# A nanobody against a Streptomyces peptidase inhibitor

One greasy isoleucine, set in a largely polar loop, marks the site on our target, a peptidase inhibitor family I36 protein from Streptomyces. The binder is a nanobody, with three loops (CDR1 to CDR3) on a framework. Every structure and binding effect described here is predicted by computation, and none is measured.

Target sequence: MKKSSVLAGLACAATLVLGAASPTPAATSSPTAYSDCPANNVCFWTGSGGTGQRCSWDINDTNWHTAPSICSWAANTPVKSVYNRKSIAVRFYLSTNYNDRIGCTPAGVSGNLTGTYTVSSHQFTLC

Starting nanobody: DVQLVESGGGLVQPGGSLRLSCAASESISSKYFTAWYRQGPGEQRELVAVITDATDTEYADSVKGRFTISRDNAKNMVYLLMSNLRPEDTAVYYCNRNGNRPWGQGTQVTVSS

Folding the sequences together gives this model.
């Protein structure tokens, strides 16, 4: 329910927030960015190591570009990392409706993708 | 939370068949997967079969051709028909919907060796 700020600065660090002070505008890198992925979801990011912009799902999605679950950056920005917090693998695809398979991430696994691909659909299944 | 109850396990001879049932407390949406997992003695739980809609099923290589997952939406049931059972199929079998917790208690399948 809360609008968590995802904006993190470059340096030192502050954690939040205690009053009216804005935190330092602070370091942008986060060595624990994968931890932002909600439980029982799969998450995909525009940056390596769970950095950059994120989209997440708890169900299959035949089309990342349409409601009800639009991933606003997906049409033009490749996916660079994934964290699969589901108990089943996830296949992900260049095209909608589970066409043109790019890869598959096993249950519980995080990692960087080696290619440069946009993603338009994903399905929880076997690799 | 959807509650899932597994049943249908038992003792069976090699080559025999069993049908496991997974009863759900709510209707099963085609957007959710339902999957059967199994855990043998001293092993980690492994996925055996998954169904995501009436025609979209996948199976682990070790059971492909022998096991069939199916769904009856009118009864809120998912089934695992296991044929040509082998001793290595001995395990506790669990069904799970969409990765949700908690896991059910499972149903024991024992294939006499």
């Amino acid at each position: 329910m809360k609008k968590s700020s995802v904006l993190a600065g470059l340096a030192c660090a502050a954690t939040l927030v205690l009053g009216a002070a804005s935190p330092t505008p602070a370091a942008t890198s986060s060595p624990t960015a994968y931890s932002d992925c909600p439980a029982n979801n799969v998450c995909f990011w525009t940056g390596s190591g769970g950095t950059g912009q994120r989209c997440s799902w708890d169900i299959n999605d035949t089309n990342w570009h349409t409601a009800p679950s639009i991933c606003s950056w997906a049409a033009n920005t490749p996916v660079k990392s994934v964290y699969n917090r589901k108990s089943i693998a996830v296949r992900f695809y260049l095209s909608t409706n589970y066409n043109d398979r790019i890869g598959c991430t096993p249950a519980g696994v995080s990692g960087n993708l080696t290619g440069t691909y946009t993603v338009s659909s994903h399905q929880f299944t076997l690799c | 939370d959807v509650q899932l109850v597994e049943s249908g396990g038992g003792l069976v001879q090699p080559g025999g068949s069993l049908r496991l049932s997974c009863a759900a407390s709510e209707s099963i949406s085609s957007k959710y997967f339902t999957a059967w997992y199994r855990q043998g003695p001293g092993e980690q739980r492994e996925l055996v079969a998954v169904i995501t809609d009436a025609t979209d099923t996948e199976y682990a290589d070790s059971v492909k051709g022998r096991f069939t997952i199916s769904r009856d939406n009118a009864k809120n049931m998912v089934y695992l028909l296991m044929s040509n059972l082998r001793p290595e199929d001995t395990a506790v079998y669990y069904c799970n919907r969409n990765g949700n917790r908690p896991w059910g208690q499972g149903t024991q399948v024992t294939v006499s060796s």

Numbering runs sequentially along each chain, without an antibody scheme. That isoleucine is target Ile88, and at the start the binder's Phe33, Leu47 and Val50 rest against it. Each round swaps binder residues in the reference, the best design so far.

## The loops around target Asn40 and Asn60

Q: What does G99N do in CDR3?

A: The predicted effect is strongly negative. Binder Gly99 only brushes target Asn40 and Ser87, and with asparagine there no reliable complex emerges. Such slight contacts do not explain the loss.

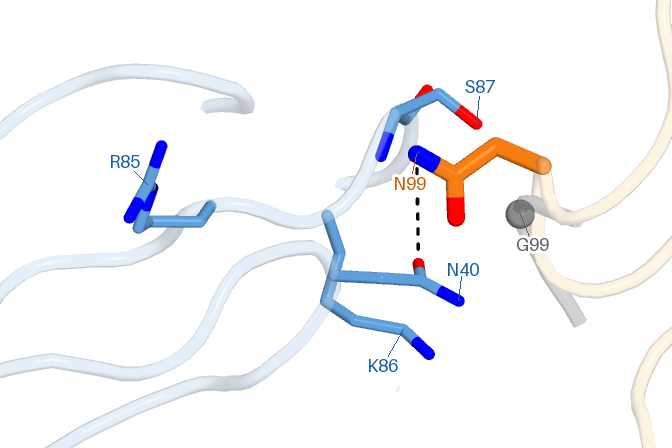
G99N near target Asn40, Lys86 and Ser87, with the old side chain gray, the new one orange and target residues blue. The close-ups each come from a single predicted structure, whose polar contacts are dashed; a bond that most other predictions lack is treated as absent in the text.

Q: What about K31R in CDR1?

A: This is a better predicted binder and becomes the reference. The lysine simply lies against target Ile59. Arginine keeps that contact, adds hydrogen bonds with target Asn60 and forms a salt bridge with target Asp61. The charge is unchanged, so its longer reach and broader tip probably help.

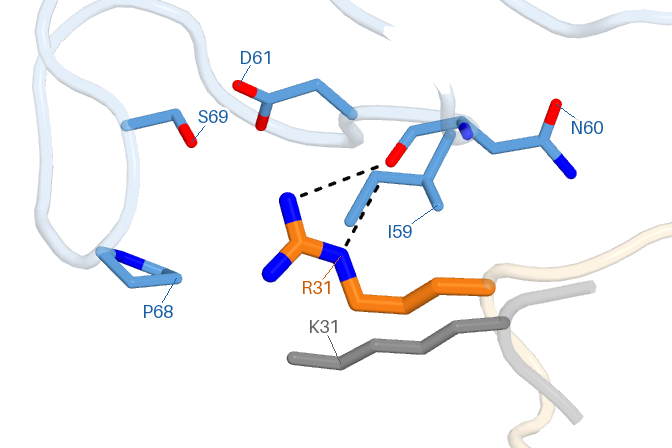
K31R with target Ile59, Asn60 and Asp61.

Q: How do D56N in CDR2 and N98L in CDR3 fare together?

A: They give a much poorer predicted binder, with no dependable pose. In the reference, binder Asp56 hydrogen-bonds to target Gln123, and binder Asn98 to the backbone of target Asp58. Losing the charge of one or the polar side chain of the other could be responsible.

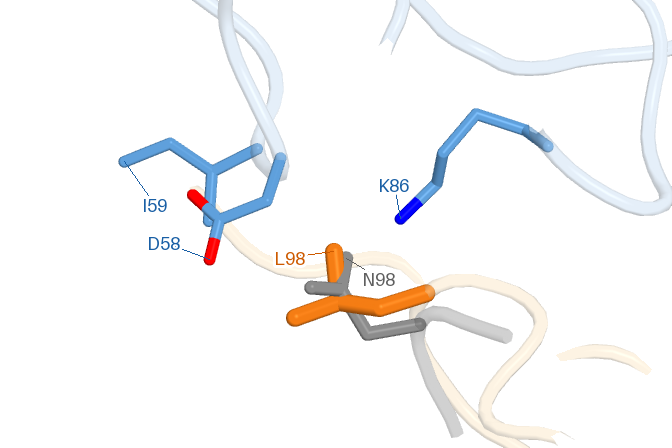
N98L with target Asp58, Ile59 and Lys86.

Q: What follows from Y32W in CDR1 with G99D?

A: The predicted effect is about neutral, and the reference stays. Tryptophan leans on target Ile59 as tyrosine does. Binder Asp99 gains a salt bridge with target Lys86 and hydrogen bonds to target Ser87. However, CDR3 loses its bonds to target Asn40, and binder Tyr37 loses one to the Ser87 backbone, so gains and losses may cancel.

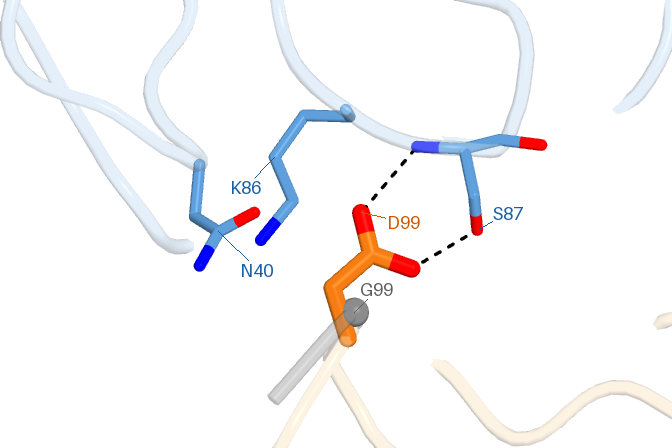
G99D with target Asn40, Lys86 and Ser87.

Q: And T52N in CDR2 with G99N?

A: The predicted effect is positive, and both swaps enter the reference. Where threonine hardly meets the target, binder Asn52 links target Asn60 to the backbone of target Phe124 by hydrogen bonds and rests on target Gln123. Binder Asn99 keeps glycine's backbone bond to target Asn40, settles against target Lys86 and Ser87, and bonds to the Ser87 backbone. Binder Arg31 loses its salt bridge, and binder Asn100 its bond to Asn40.

G99N fares very differently in the opening round, so its effect seems to depend on Arg31, Asn52 or both in the binder.

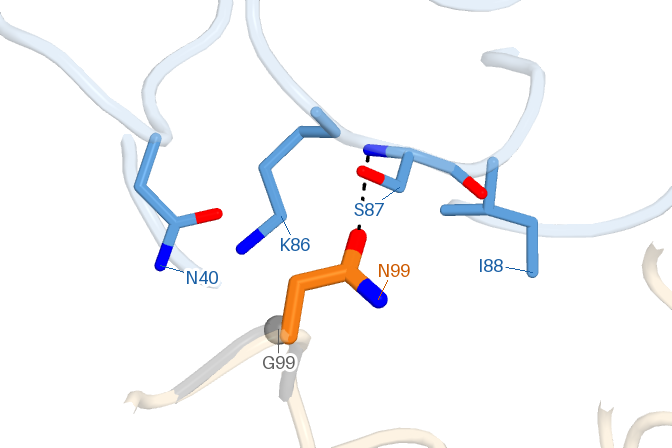
G99N with target Asn40, Lys86, Ser87 and Ile88, the old binder overlaid on the new pose.

## CDR3 and its neighbouring loops

Q: What happens with N98K and N99M?

A: The result is a far poorer predicted binder. Binder Lys98 makes no lasting contact, giving up asparagine's bonds to target Asp58 and Lys86. Binder Met99 still touches target Lys86 and Ser87, but without the hydrogen bonds. Contact alone appears insufficient at this polar edge.

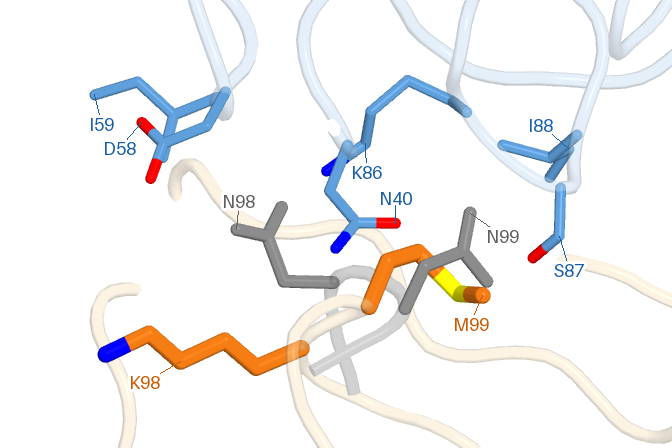
N98K and N99M with target Asn40, Asp58, Lys86 and Ser87.

Q: Where do R31S and N52E lead?

A: The predicted effect is heavily negative, and the model finds no convincing pose. Binder Arg31 only grazes the target in this reference, whereas Asn52 bonds to target Asn60 and Phe124. A longer, charged glutamate may not fit between them, though the serine could also contribute.

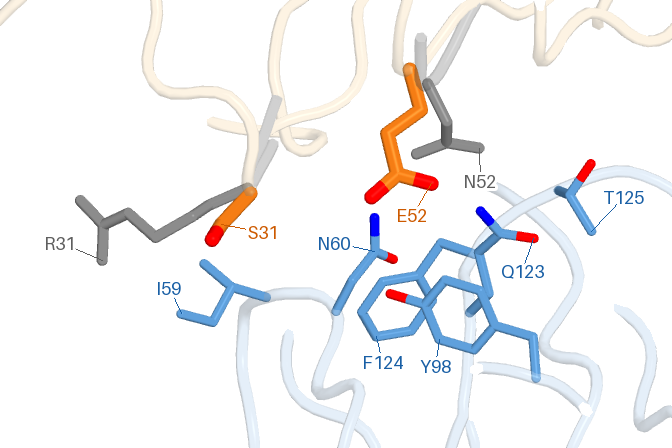
R31S and N52E overlaid on the earlier pose, with target Ile59, Asn60, Gln123 and Phe124.

Q: How does the pair N99Y and N100Q do?

A: It makes a much poorer predicted binder. Binder Tyr99 touches target Ser87 but drops asparagine's hydrogen bonds, and Gln100 loses even a faint contact with target Asn40. Binder Tyr37 also loses its bond to the Ser87 backbone, which suggests the ring disturbs this corner.

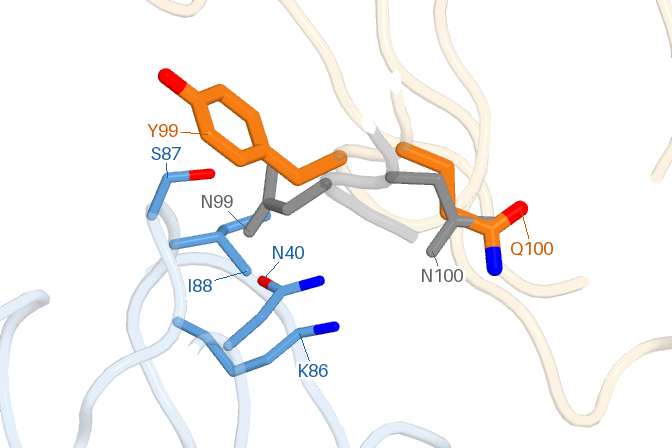
N99Y and N100Q with target Asn40, Lys86 and Ser87.

Q: What if the same positions take N99P and N100Y?

A: The predicted effect is large and negative. Binder Tyr100 gains contacts with target Ala39, Asn40 and Arg85, including a hydrogen bond to Arg85. Yet Pro99 only leans on target Ser87, and binder Asn98 loses its bonds to target Asp58 and Lys86. Proline has no backbone NH and restricts the loop, which may outweigh the new contacts.

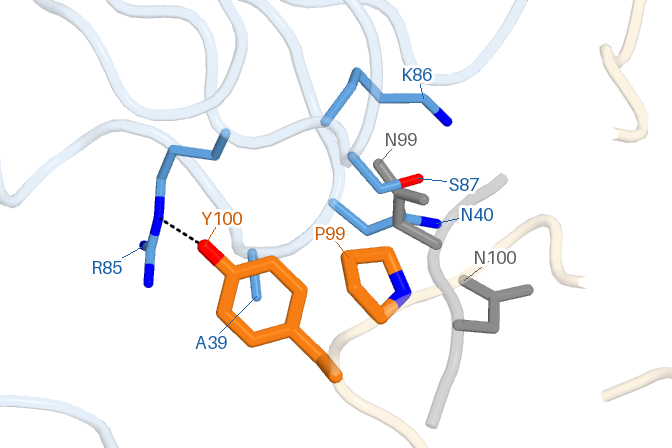
N99P and N100Y with target Ala39, Asn40, Arg85 and Ser87, the old binder overlaid on the new pose.

## CDR1, CDR2 and the strand around target Phe124

Q: What comes of F33K in CDR1 with D56Q?

A: A far poorer predicted binder, with no trustworthy pose. Binder Phe33 covers target Lys86, Ile88 and Phe124, so lysine would bring charge onto a hydrophobic patch and near a like charge. The bond from binder Asp56 to target Gln123 is also at stake, so the blame cannot be divided.

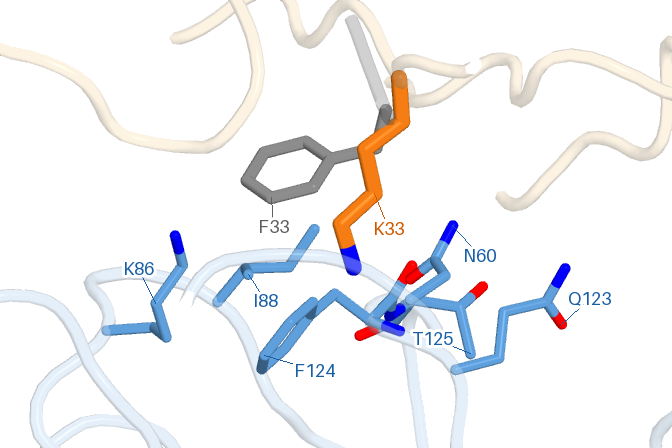
F33K overlaid on the earlier pose, with target Lys86, Ile88 and Phe124.

Q: What do R31F and N52T produce?

A: The predicted effect is sharply negative, and the complex is no longer placed with confidence. Phenylalanine lacks arginine's charge, and the shorter threonine probably cannot span target Asn60 and Phe124. This pairs binder Thr52 with Asn99, as in the opening round, hinting that Asn99 relies on Asn52.

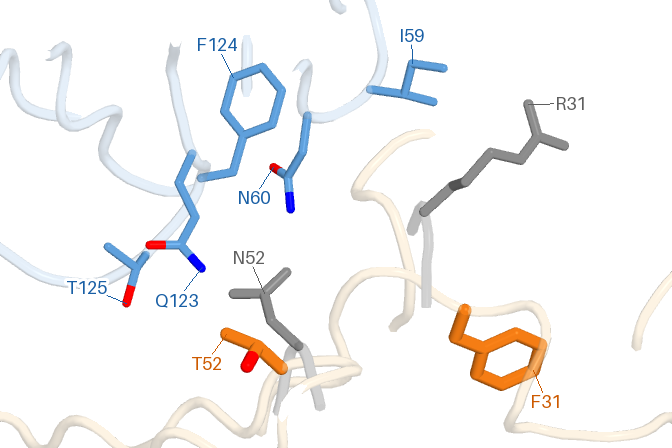
R31F and N52T with target Ile59, Asn60, Gln123 and Phe124.

Q: How about N52R with E58Q, both in CDR2?

A: This is a much poorer predicted binder, without a settled pose. Arginine is probably too long for the space binder Asn52 fills, and glutamine cannot reproduce the salt bridge from binder Glu58 to target Arg91. Either could matter.

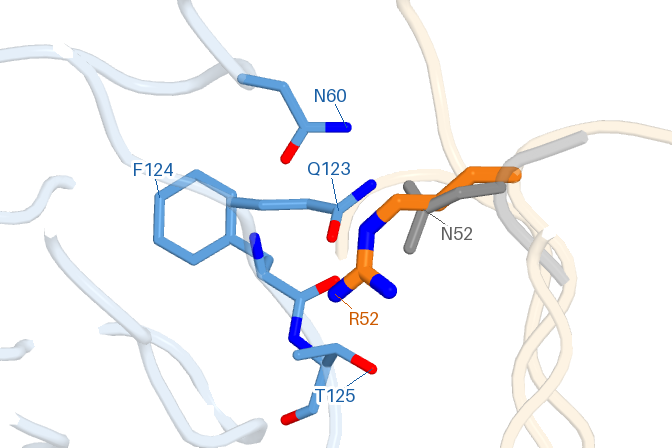
N52R overlaid on the earlier pose, with target Asn60, Gln123 and Phe124.

Q: What does A54L do on its own in CDR2?

A: The predicted effect is negative. Alanine has no stable partner, while leucine reaches target Tyr98, and binder Asp53 picks up bonds to target Asn60 and Tyr98. Meanwhile binder Tyr37 loses its bond to the backbone of target Ser87. The added contacts may come at the price of shifting the nanobody.

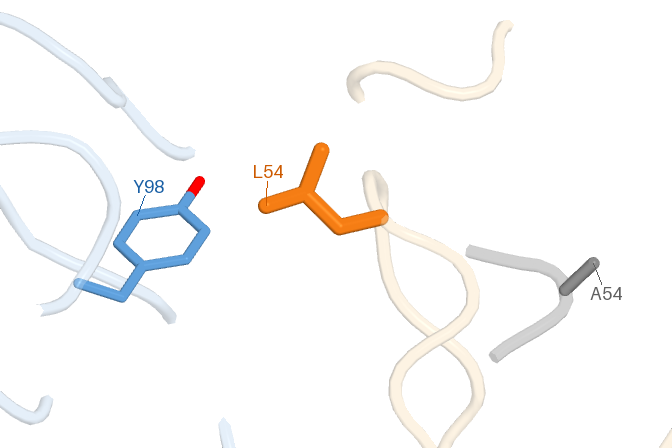
A54L with target Tyr98, the old binder overlaid on the new pose.

Q: And N52D alone?

A: It yields a far poorer predicted binder. Aspartate bonds to target Gln123 but loses the links to target Asn60 and the Phe124 backbone. The two side chains are nearly the same shape, so the likely cause is the new charge or the loss of asparagine's hydrogen-bond donor.

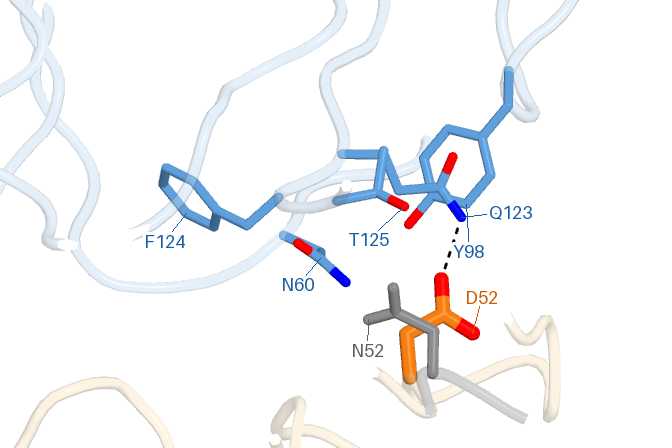
N52D with target Asn60, Gln123 and Phe124.

Q: What is the effect of N52T with D56S?

A: It is predicted to be strongly negative, and no reliable pose remains. Both side chains get shorter, plausibly withdrawing CDR2 from target Asn60, Gln123 and Phe124. Binder Thr52 is again paired with Asn99, though the serine prevents a clean comparison.

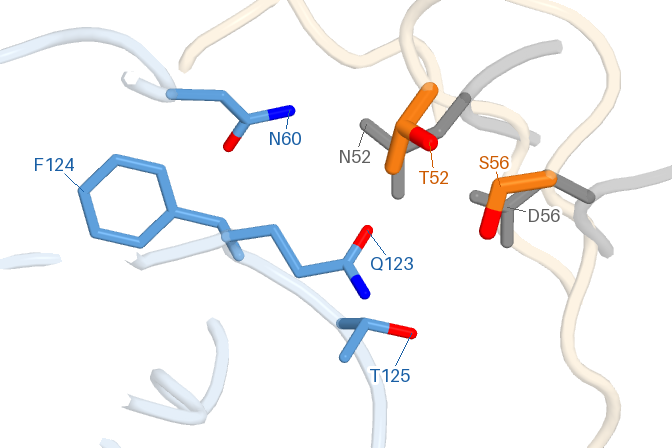
N52T and D56S with target Asn60, Gln123 and Phe124.

Q: How does CDR1 respond to R31Y and F33V?

A: The design is a much poorer predicted binder, and its placement is uncertain. Valine is hydrophobic but probably too small to cover target Ile88 and Phe124 as binder Phe33 does. Tyrosine also removes the positive charge near target Asp61.

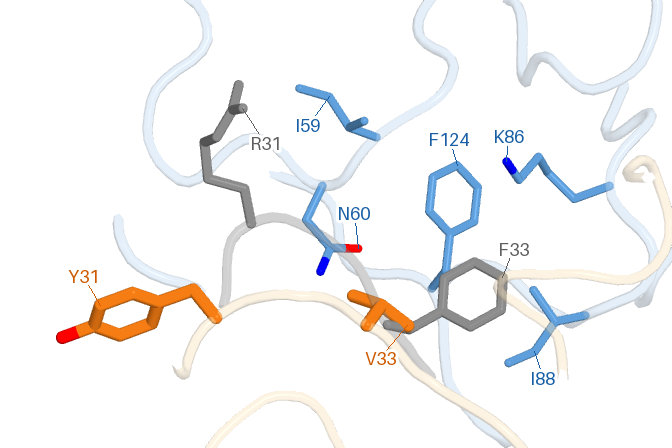
R31Y and F33V overlaid on the earlier pose, with target Ile59, Asn60, Ile88 and Phe124.

## The rim and the hydrophobic centre

Q: What do Y32D and E58D bring?

A: A better predicted binder, which takes over as the reference. Binder Asp58 keeps glutamate's salt bridge with target Arg91 and its contact with target Leu126. Binder Asp32 only skims target Ile59, on which tyrosine rests. Binder Arg31 regains its salt bridge with target Asp61, and binder Asn98 trades its bond to target Asp58 for contact with Ile59. The benefit may be indirect, and neither swap can claim it alone.

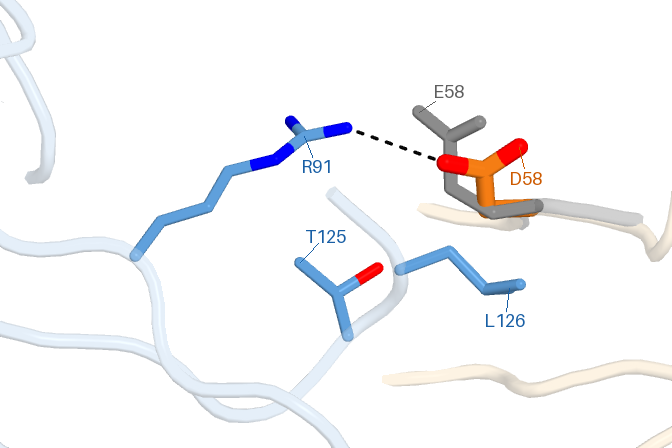
E58D with target Arg91, Thr125 and Leu126.

Q: What happens when V50W in CDR2 joins N98L?

A: The predicted effect is very negative, and the nanobody docks differently. Binder Val50 sits on target Ile88 and Thr125, but tryptophan ends up grazing target Val109 and Ser110. Binder Leu98 leaves target Ile59 and Lys86 for the region of Cys104 and Leu113. The ring may be too bulky for the original site, although N98L also belongs to an earlier unfavorable pair.

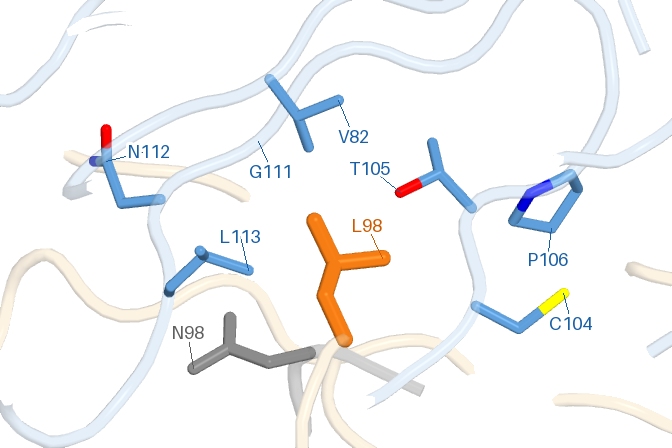
N98L with target Cys104, Thr105, Gly111 and Leu113, the old binder overlaid on the new pose.

Q: What does R101E do in CDR3?

A: The predicted effect is roughly neutral, so the reference stands. Neither side chain holds a contact with the target, which probably explains why reversing the charge matters so little.

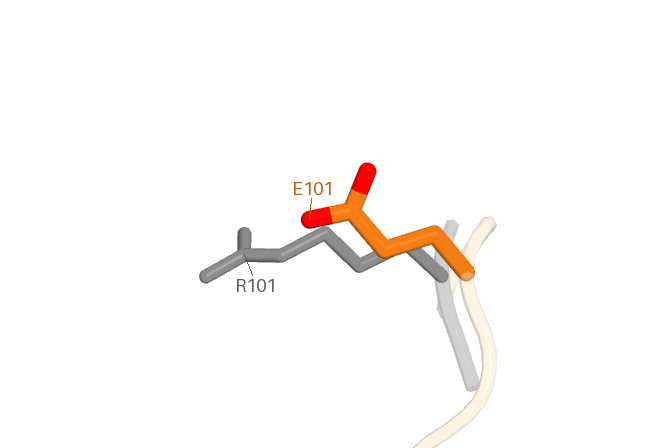
R101E, with no target residue near enough to draw.

## What the target asks of a binder

The best design carries K31R, Y32D, T52N, E58D and G99N. It is a far better predicted binder than the start, with a confidently modelled interface.

Final nanobody: DVQLVESGGGLVQPGGSLRLSCAASESISSRDFTAWYRQGPGEQRELVAVINDATDTDYADSVKGRFTISRDNAKNMVYLLMSNLRPEDTAVYYCNRNNNRPWGQGTQVTVSS

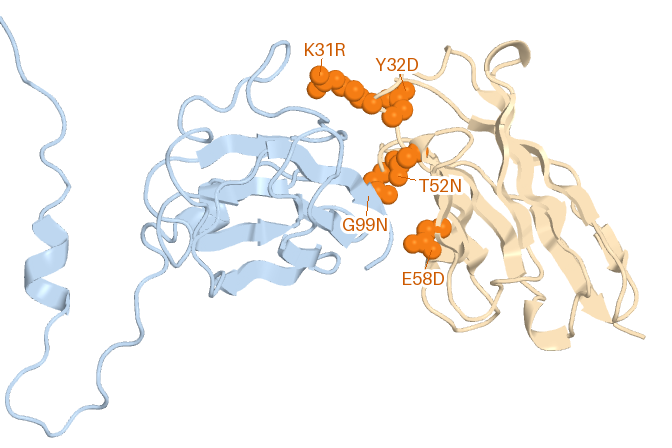
The final complex, with the target pale blue, the binder pale orange and the changed side chains as orange spheres.

The predictions favor a hydrophobic centre, with binder Phe33, Leu47 and Val50 around target Ile88. At the rim they favor arginine at binder position 31, facing target Asn60 and Asp61, and an acid at 58, facing target Arg91. Aspartates at 32 and 58 are supported only as a pair.

The clearest preference is for a neutral asparagine at binder position 52, bridging target Asn60 and the Phe124 backbone. Alongside it, binder Asn98, Asn99 and Tyr37 hold target Lys86, Ser87 and Asn40, while binder Asp56 bonds to target Gln123.

The predictions discourage charge at binder position 52 and extra bulk at 54. On the weaker evidence of paired swaps, they also discourage a small or charged residue at 33, a large one at 50, and replacing Asp56 or the asparagines at 98 and 99. Above all, they favor keeping the hydrogen bonds to the target's backbone over adding contact at their expense.